# Editing a nanobody against 3-hydroxyacyl-CoA dehydrogenase

Our target is 3-hydroxyacyl-CoA dehydrogenase from an Actinomycetota bacterium: MQRDIFQEDFEDFENLPDATEQLKFIAPAVVEVLAGVRTVEQLSPMLSENIYLKLRDRAARAAKSRADSGSRIERPNLVVRNLHQESNKPGVIQSVVLLSSSIRTRAVAIRLESRNRRWLATAVSIL

Our starting binder is a 126-residue nanobody: QVQLVESGGGLVQAGDSLRLSCAASGRTSSISLYAWFRQAPGKEREFVAAIWRSSGNAYYADSVRGRFTISKDNAKNTVNLRMNSLKSEDTAIYYCAALGFKGEDDDDDDDAYIYWGQGTQVTVSS

Structure prediction before any mutation:
């Protein structure tokens, strides 16, 4: 099976899923993972290995911090307000997703790269 | 490295206008997005406004839309926040931020690179 050839076909860009819908899912989901109400495994098909491992480790540290301070796990009730994206080359999207809750607006920066006819997050930062 | 220096903060009365500036220096070519954040006492830091460095497209938090305007000057590597119709709830430390998705200092598949200024205090008395 010639996986690498089919996976690296430049025409895969025409068959990529909608990046906007994927960004609208990933951004609140990352915040929910750090808040302890979503497992990082629910995101792993959409993350590069490095980002998965870093998010898993950050979630573990956040859970320890909550335990040390006596904080409760609370669902953050996030709404995607805006999404802004740019693409300087095919197969790469840089984006900022604005999330609001009852008390503030947050931003999540996400870089998507196409791999194997899918978008994978290869950078994630909560701003 | 990128360095950010804010200026323009101060004490004003409700209804006044104020203009914040942020001067970026260093390897500014790696910056994709400039942003302003703010942090009021006892609250977490929150997004205010952002502008893409290349396109100039801007966006705003709902609480400031229509009152604040972000702008940039790429030749001078500055980003500005004009704040009109200020309210007491706008009182906060305002931080300039610069976001890059690849940088020479940390460029594997890691998180986006973000640089922060030291902040400038805005106090709105009513």
């Amino acid at each position: 099976m010639q996986r690498d050839i089919f996976q690296e076909d430049f025409e895969d860009f025409e068959n990529l899923p909608d990046a906007t819908e994927q960004l609208k899912f990933i951004a609140p989901a990352v915040v929910e993972v750090l808040a302890g109400v979503r497992t990082v495994e629910q995101l792993s098909p959409m993350l590069s290995e490095n980002i998965y491992l870093k998010l898993r480790d950050r979630a573990a540290r956040a859970a320890k911090s909550r335990a040390d301070s006596g904080s409760r796990i609370e669902r953050p009730n996030l709404v995607v307000r805006n999404l802004h994206q740019e693409s300087n080359k095919p197969g790469v999207i840089q984006s900022v997703v604005l999330l609001s809750s009852s008390i503030r607006t947050r931003a999540v920066a996400i870089r998507l790269e196409s791999r194997n006819r899918r978008w994978l997050a290869t950078a994630v930062s909560i701003l | 490295q990128v360095q950010l220096v804010e200026s323009g903060g101060g004490l004003v009365q409700a209804g006044d206008s104020l203009r914040l500036s942020c001067a970026a220096s260093g390897r500014t070519s790696s910056i994709s997005l400039y942003a302003w954040f703010r942090q009021a006492p006892g609250k977490e830091r929150e997004f205010v406004a952002a502008i893409w460095r290349s396109s100039g497209n801007a966006y705003y938090a709902d609480s400031v839309r229509g009152r604040f305007t972000i702008s940039k000057d790429n030749a001078k590597n500055t980003v500005n926040l004009r704040m009109n119709s200020l309210k007491s709830e706008d009182t906060a430390i305002y931080y300039c931020a610069a976001l890059g998705f690849k940088g020479e200092d940390d460029d594997d598949d890691d998180d986006a690179y973000i640089y922060w200024g030291q902040g400038t205090q805005v106090t709105v008395s009513s």

The site is mostly beta strands. The binder's CDR2 lays Trp52 and Tyr59 around target Val96, while CDR3 sets Phe101 against target Ala109 and Arg111, and Ile114 against target Leu127. The framework joins in, reaching target Leu98, Arg104 and Leu127.

Numbering runs sequentially along each chain, without an antibody scheme, and every edit is to the binder. All structures and outcomes here are computed rather than measured.

## Round 1: Asp108→Tyr

With Asp108→Tyr in place, predicted binding stays level. Neither side chain makes a lasting contact from this CDR3 position. A salt bridge appears between binder Glu104 and target Arg115 without evident benefit, so we keep the starting design.

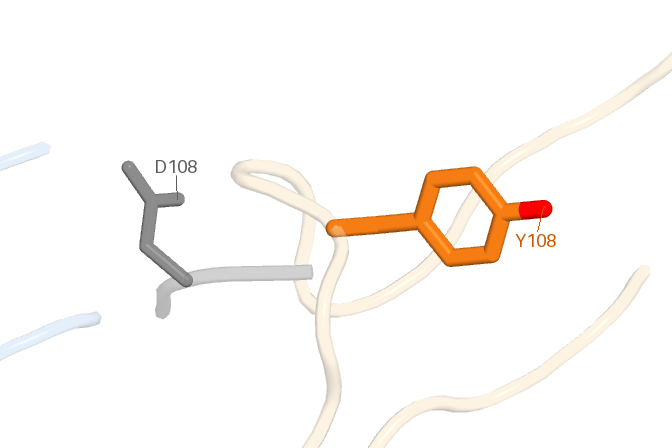
Asp108→Tyr, old binder overlaid on the new pose, with the old side chain gray, the new orange, and no target residue (blue in other close-ups) near enough to draw. Here and below, any dashes link polar atoms that lie close in one sampled model; the text follows the consensus of the predictions, so the two can differ.

## Round 2: Lys102→Arg

The Lys102→Arg variant looks, in prediction, neither better nor worse than the best design so far. This CDR3 residue keeps its positive charge and still only grazes target Arg111, now brushing Thr122 too. We keep the lysine.

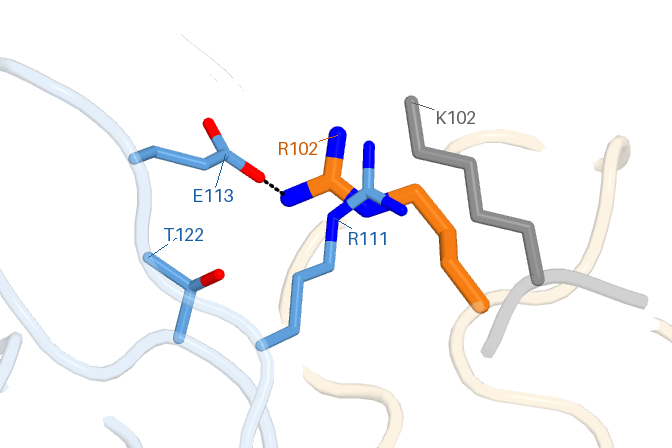
Lys102→Arg, with target Arg111, Glu113 and Thr122.

## Round 3: Trp52→Pro, Gly103→Arg, Ile114→Phe

Next come Trp52→Pro, Gly103→Arg and Ile114→Phe, and predicted binding improves greatly. In CDR2, the broad tryptophan covering target Gln85, Glu86 and Gln94 through Val96 gives way to a compact proline against His84. In CDR3, Phe114 keeps the contact with target Leu127, while position 103 remains unengaged.

The binder shifts, giving up hydrogen bonds to target Glu86 and Gln94 but gaining packing on Asn82, His84 and Ala107. Perhaps less bulk lets it settle better, though we cannot separate the edits. All three carry forward.

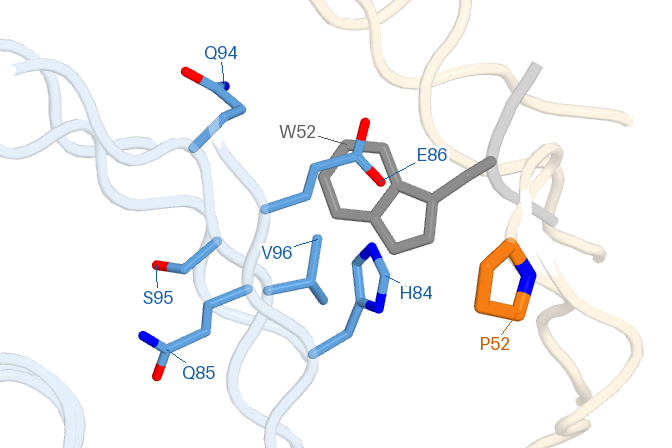
Trp52→Pro, with target His84 to Glu86 and Gln94 to Val96.

## Round 4: Asp110→Trp

With Asp110→Trp in place, predicted binding falls. This CDR3 position trades a salt bridge with target Lys54 for packing on Arg111 and a hydrogen bond to Glu113, and the pose moves. The new contacts may not repay the lost charge pair and the rearrangement. We keep the aspartate.

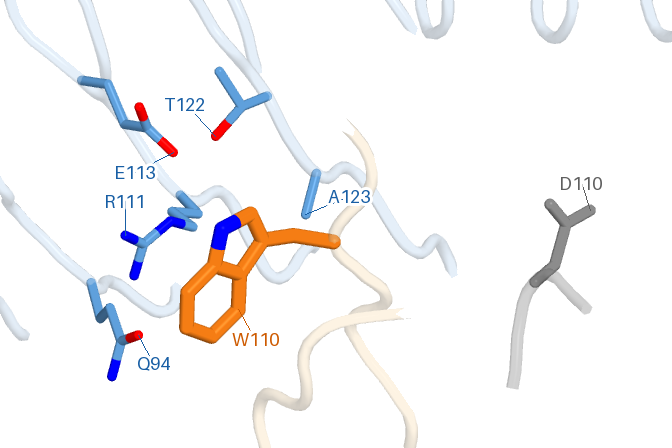
Asp110→Trp, old binder overlaid on the new pose, with target residues including Arg111 and Glu113.

## Round 5: Tyr59→Trp, Phe101→Trp, Phe114→Gly

The variant with Tyr59→Trp, Phe101→Trp and Phe114→Gly is predicted to bind far worse than the best design so far. In a shifted pose, both tryptophans find packing on the target's strands. Gly114 makes a backbone hydrogen bond to target Ile126 but has no side chain to cover Leu127, and framework contacts with target Arg104 are lost. The missing ring is one plausible cause, the added bulk another. We discard all three.

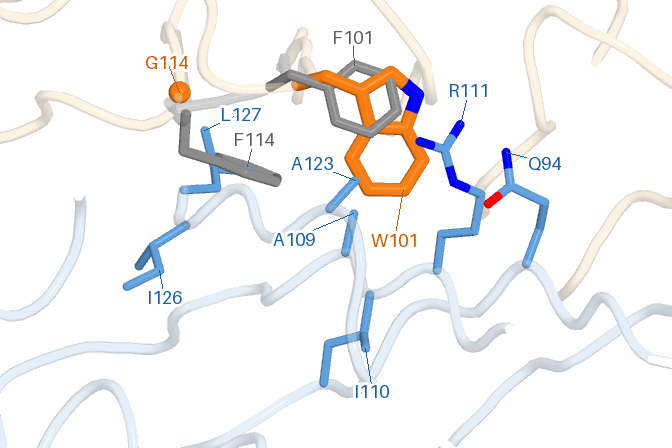
Phe101→Trp and Phe114→Gly, old binder overlaid on the new pose, with target residues including Arg111, Ile126 and Leu127.

## Round 6: Ser32→Arg, Leu33→Val, Asp105→Leu

For Ser32→Arg, Leu33→Val and Asp105→Leu, computed binding deteriorates sharply. In CDR1, Arg32 forms a salt bridge with target Glu86, and position 33 moves from target His84 to Val96. Binder residue 105 stays unengaged, while the framework loses packing on target Arg104 and Ala107. A new charge pair, then, does not guarantee a gain. None carries forward.

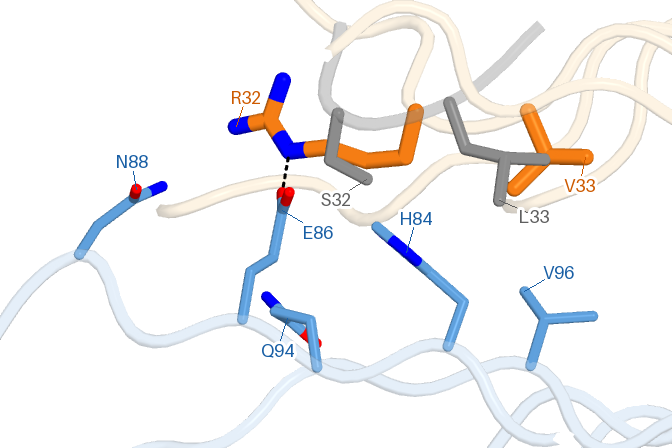
Ser32→Arg and Leu33→Val, with target residues including His84, Glu86 and Val96.

## Round 7: Gly100→Asn, Lys102→Phe, Asp109→Ile

With Gly100→Asn, Lys102→Phe and Asp109→Ile in CDR3, predicted binding holds steady. Position 102 leaves target Arg111 and Ala123 for Asn88 and Gln94, while the other two edited residues make little or no contact. This looks like an even trade, and we leave it aside.

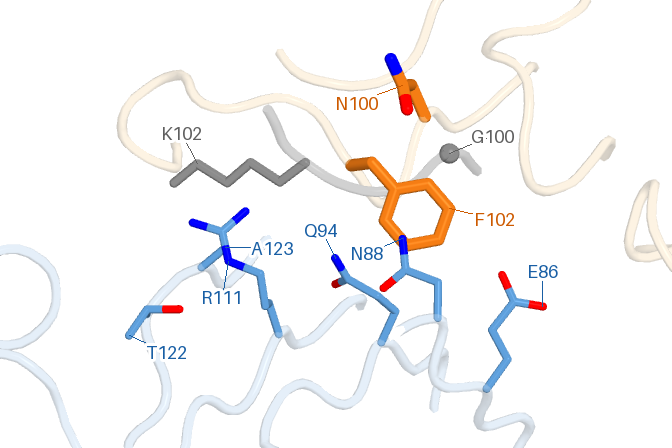
Lys102→Phe and Gly100→Asn, with target residues including Asn88, Gln94 and Arg111.

## Round 8: Asp111→Val

The Asp111→Val variant is modelled as a far worse binder. This CDR3 aspartate only skims target Ser125, valine finds no stable partner, and binder Phe101 loses target Glu86. Those contacts hardly explain so large a drop; perhaps the aspartate supports the loop's shape. It stays.

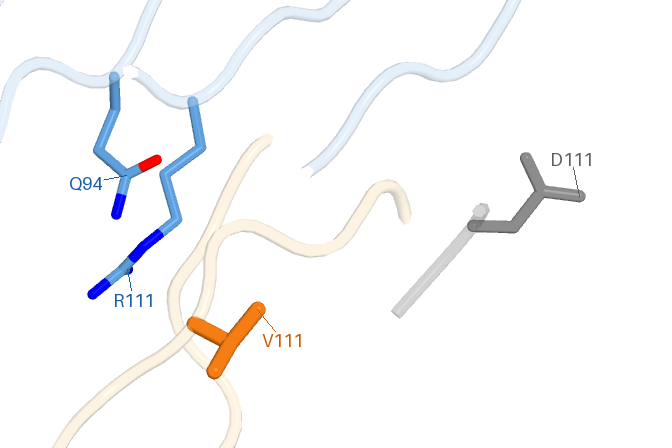
Asp111→Val, old binder overlaid on the new pose, with target Gln94 and Arg111.

## Round 9: Leu33→Ser, Asp106→Tyr, Asp108→Gln

Now take Leu33→Ser, Asp106→Tyr and Asp108→Gln: predicted binding deteriorates severely. The variant cannot be placed reliably, so we have no new contacts to read. Beforehand, Leu33 rests on target His84 and both CDR3 aspartates lack steady partners, which makes the lost leucine a suspect, though an unproven one. We keep none.

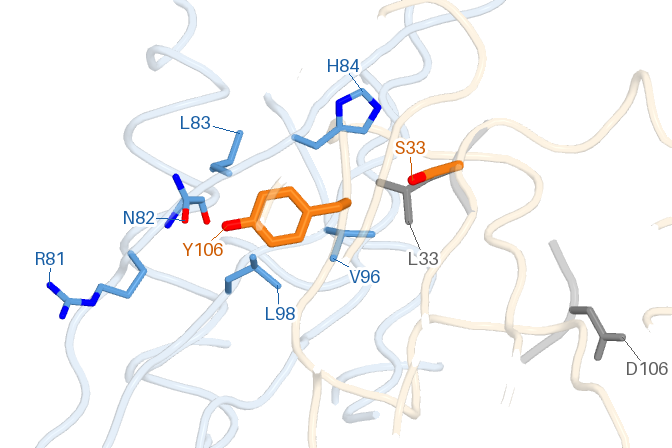
Leu33→Ser and Asp106→Tyr, variant overlaid on the earlier pose, with target residues including His84, Val96 and Leu98.

## Round 10: Gly56→Thr, Asp109→Asn, Phe114→Trp

With Gly56→Thr, Asp109→Asn and Phe114→Trp in place, predicted binding rises. Trp114 still covers target Leu127 and adds a hydrogen bond to Ser125; unlike phenylalanine, its ring carries a donor. Thr56 in CDR2 has no steady partner, and Asn109 brushes target Asn50. Elsewhere, binder Ser54 regains target Glu86, and binder Phe101 reaches target Ile110. Tryptophan is a tempting explanation, but nothing isolates it. All three carry forward.

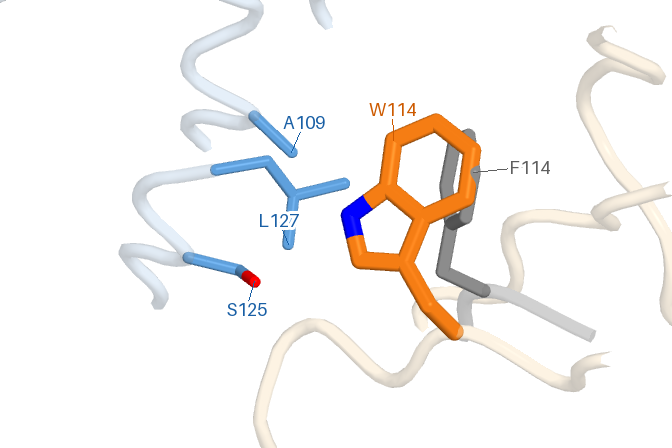
Phe114→Trp, with target Ala109, Ser125 and Leu127.

## Round 11: Glu104→Ile

The Glu104→Ile variant is expected to bind worse than the best design so far. Neither residue holds onto the target from this CDR3 position, so the contacts offer no explanation. We keep the glutamate.

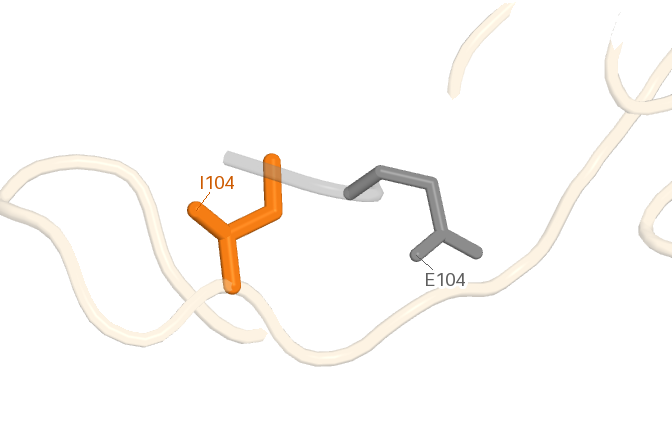
Glu104→Ile, old binder overlaid on the new pose, with no target residue near enough to draw.

## Round 12: Asp110→Trp

We return to Asp110→Trp, and predicted binding improves. Position 110 exchanges a salt bridge with target Arg111 for packing on Arg111 and Thr122; a flat ring suits arginine's long side chain and planar tip. Meanwhile, binder Glu104 replaces binder Asp111 as the partner of target Lys54.

Why does round 4 differ? There, the edit breaks a bridge to Lys54 without replacement and moves the pose. The intervening edits apparently let the ring fit more cheaply. We carry it forward.

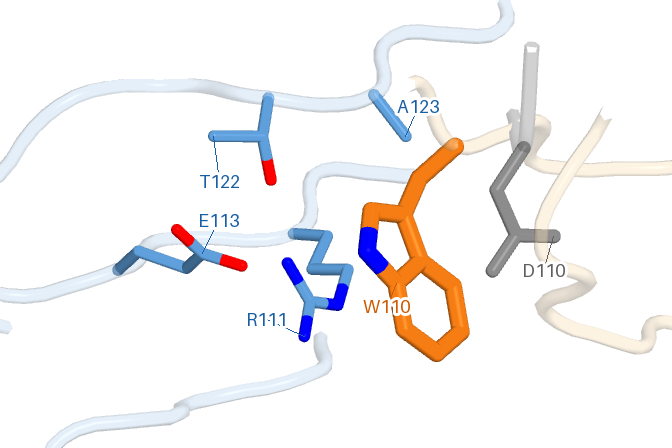
Asp110→Trp, with target Arg111, Glu113, Thr122 and Ala123.

## Round 13: Trp110→Leu

With Trp110→Leu in place, predicted binding falls steeply. Leucine loses target Arg111 and merely grazes Thr122 and Ala123, and target Lys54 switches back to binder Asp111. Being hydrophobic seems insufficient here; the broad ring probably matters. We keep tryptophan.

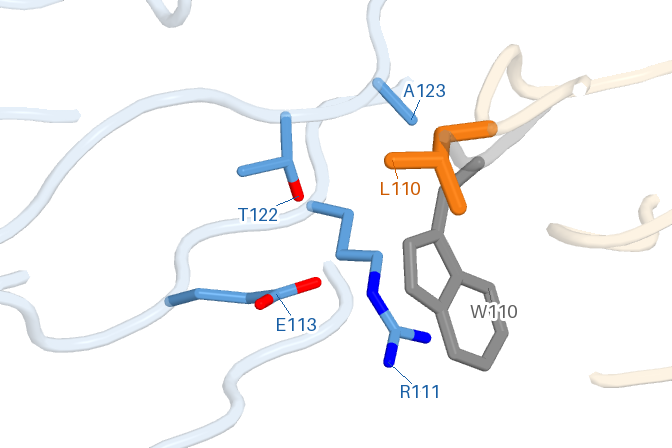
Trp110→Leu, with target Arg111, Glu113, Thr122 and Ala123.

## Round 14: Ser32→Asn, Phe101→Ser, Trp110→Ser

The variant with Ser32→Asn, Phe101→Ser and Trp110→Ser looks far worse in prediction. Position 32 loses its hydrogen bond to target Glu86, Ser101 has no lasting contact, and Ser110 scarcely reaches target Arg111. Small polar side chains probably cannot replace the two rings, though we cannot apportion the loss. We discard the set.

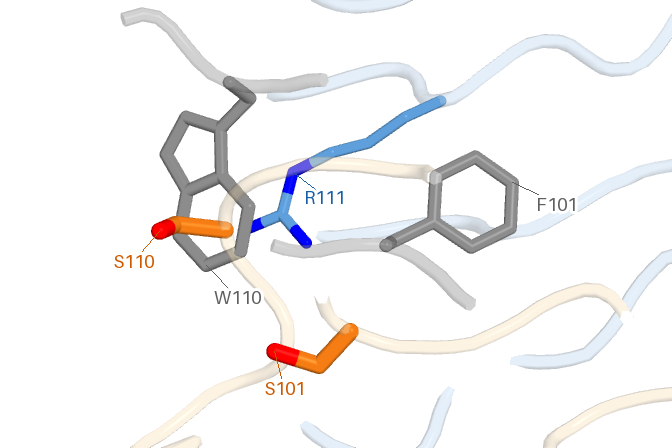
Trp110→Ser and Phe101→Ser, old binder overlaid on the new pose, with target Arg111.

## Round 15: Phe101→Ala

For Phe101→Ala alone, computed binding deteriorates greatly. Alanine keeps none of the ring's packing on target Gln94, Ala109, Ile110 and Arg111. The pose shifts, and binder Ser54, Leu99 and Glu104 lose contacts too, suggesting that the ring anchors more than its own patch. Phenylalanine stays.

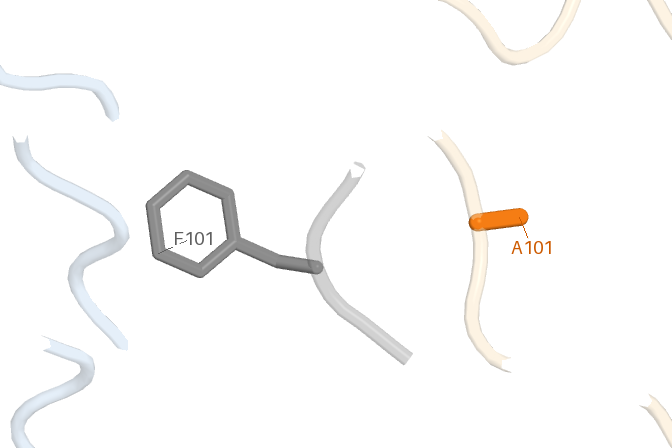
Phe101→Ala, old binder overlaid on the new pose, with no target residue near enough to draw.

## What this target wants

The best design overall comes from round 12: QVQLVESGGGLVQAGDSLRLSCAASGRTSSISLYAWFRQAPGKEREFVAAIPRSSTNAYYADSVRGRFTISKDNAKNTVNLRMNSLKSEDTAIYYCAALGFKREDDDDNWDAYWYWGQGTQVTVSS

It carries Trp52→Pro, Gly56→Thr, Gly103→Arg, Asp109→Asn, Asp110→Trp and Ile114→Trp. Its interface is confidently modelled, and it is predicted to bind far better than the start.

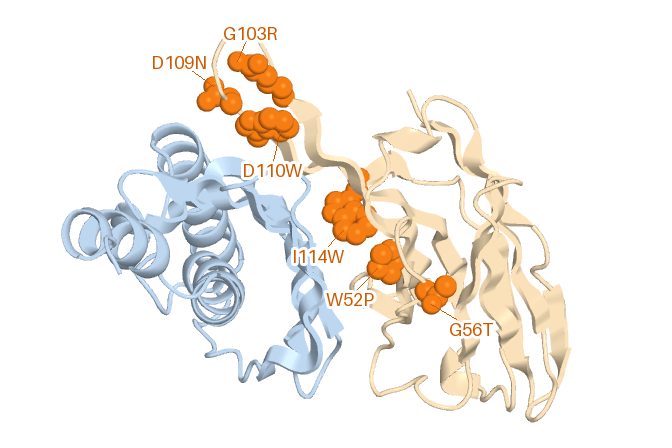
The final complex, with the target pale blue, the binder pale orange, and side chains that differ from the start as orange spheres.

The predictions favor aromatic CDR3 side chains across the target's strands: Phe101 on target Gln94 and Ala109 through Arg111, Trp110 on target Arg111 and Thr122, and Trp114 on target Ser125 and Leu127. Single edits support the first two, although Trp110 helps only in the later background. Trp114, like the compact Pro52 against target His84, is supported only in combination.

Around these, the favored design keeps binder Leu33 on target Val96, Tyr59 on target His84 and Leu98, and serines 32 and 54 hydrogen-bonded to target Glu86. Its framework adds aromatic packing on target Leu98 and Leu127, and backbone hydrogen bonds with target Arg104 and Thr105.

The predictions argue against shrinking the binder's rings at 101 and 110, and against swapping its acidic Glu104 or Asp111 for branched hydrophobic residues, even when they appear to touch very little.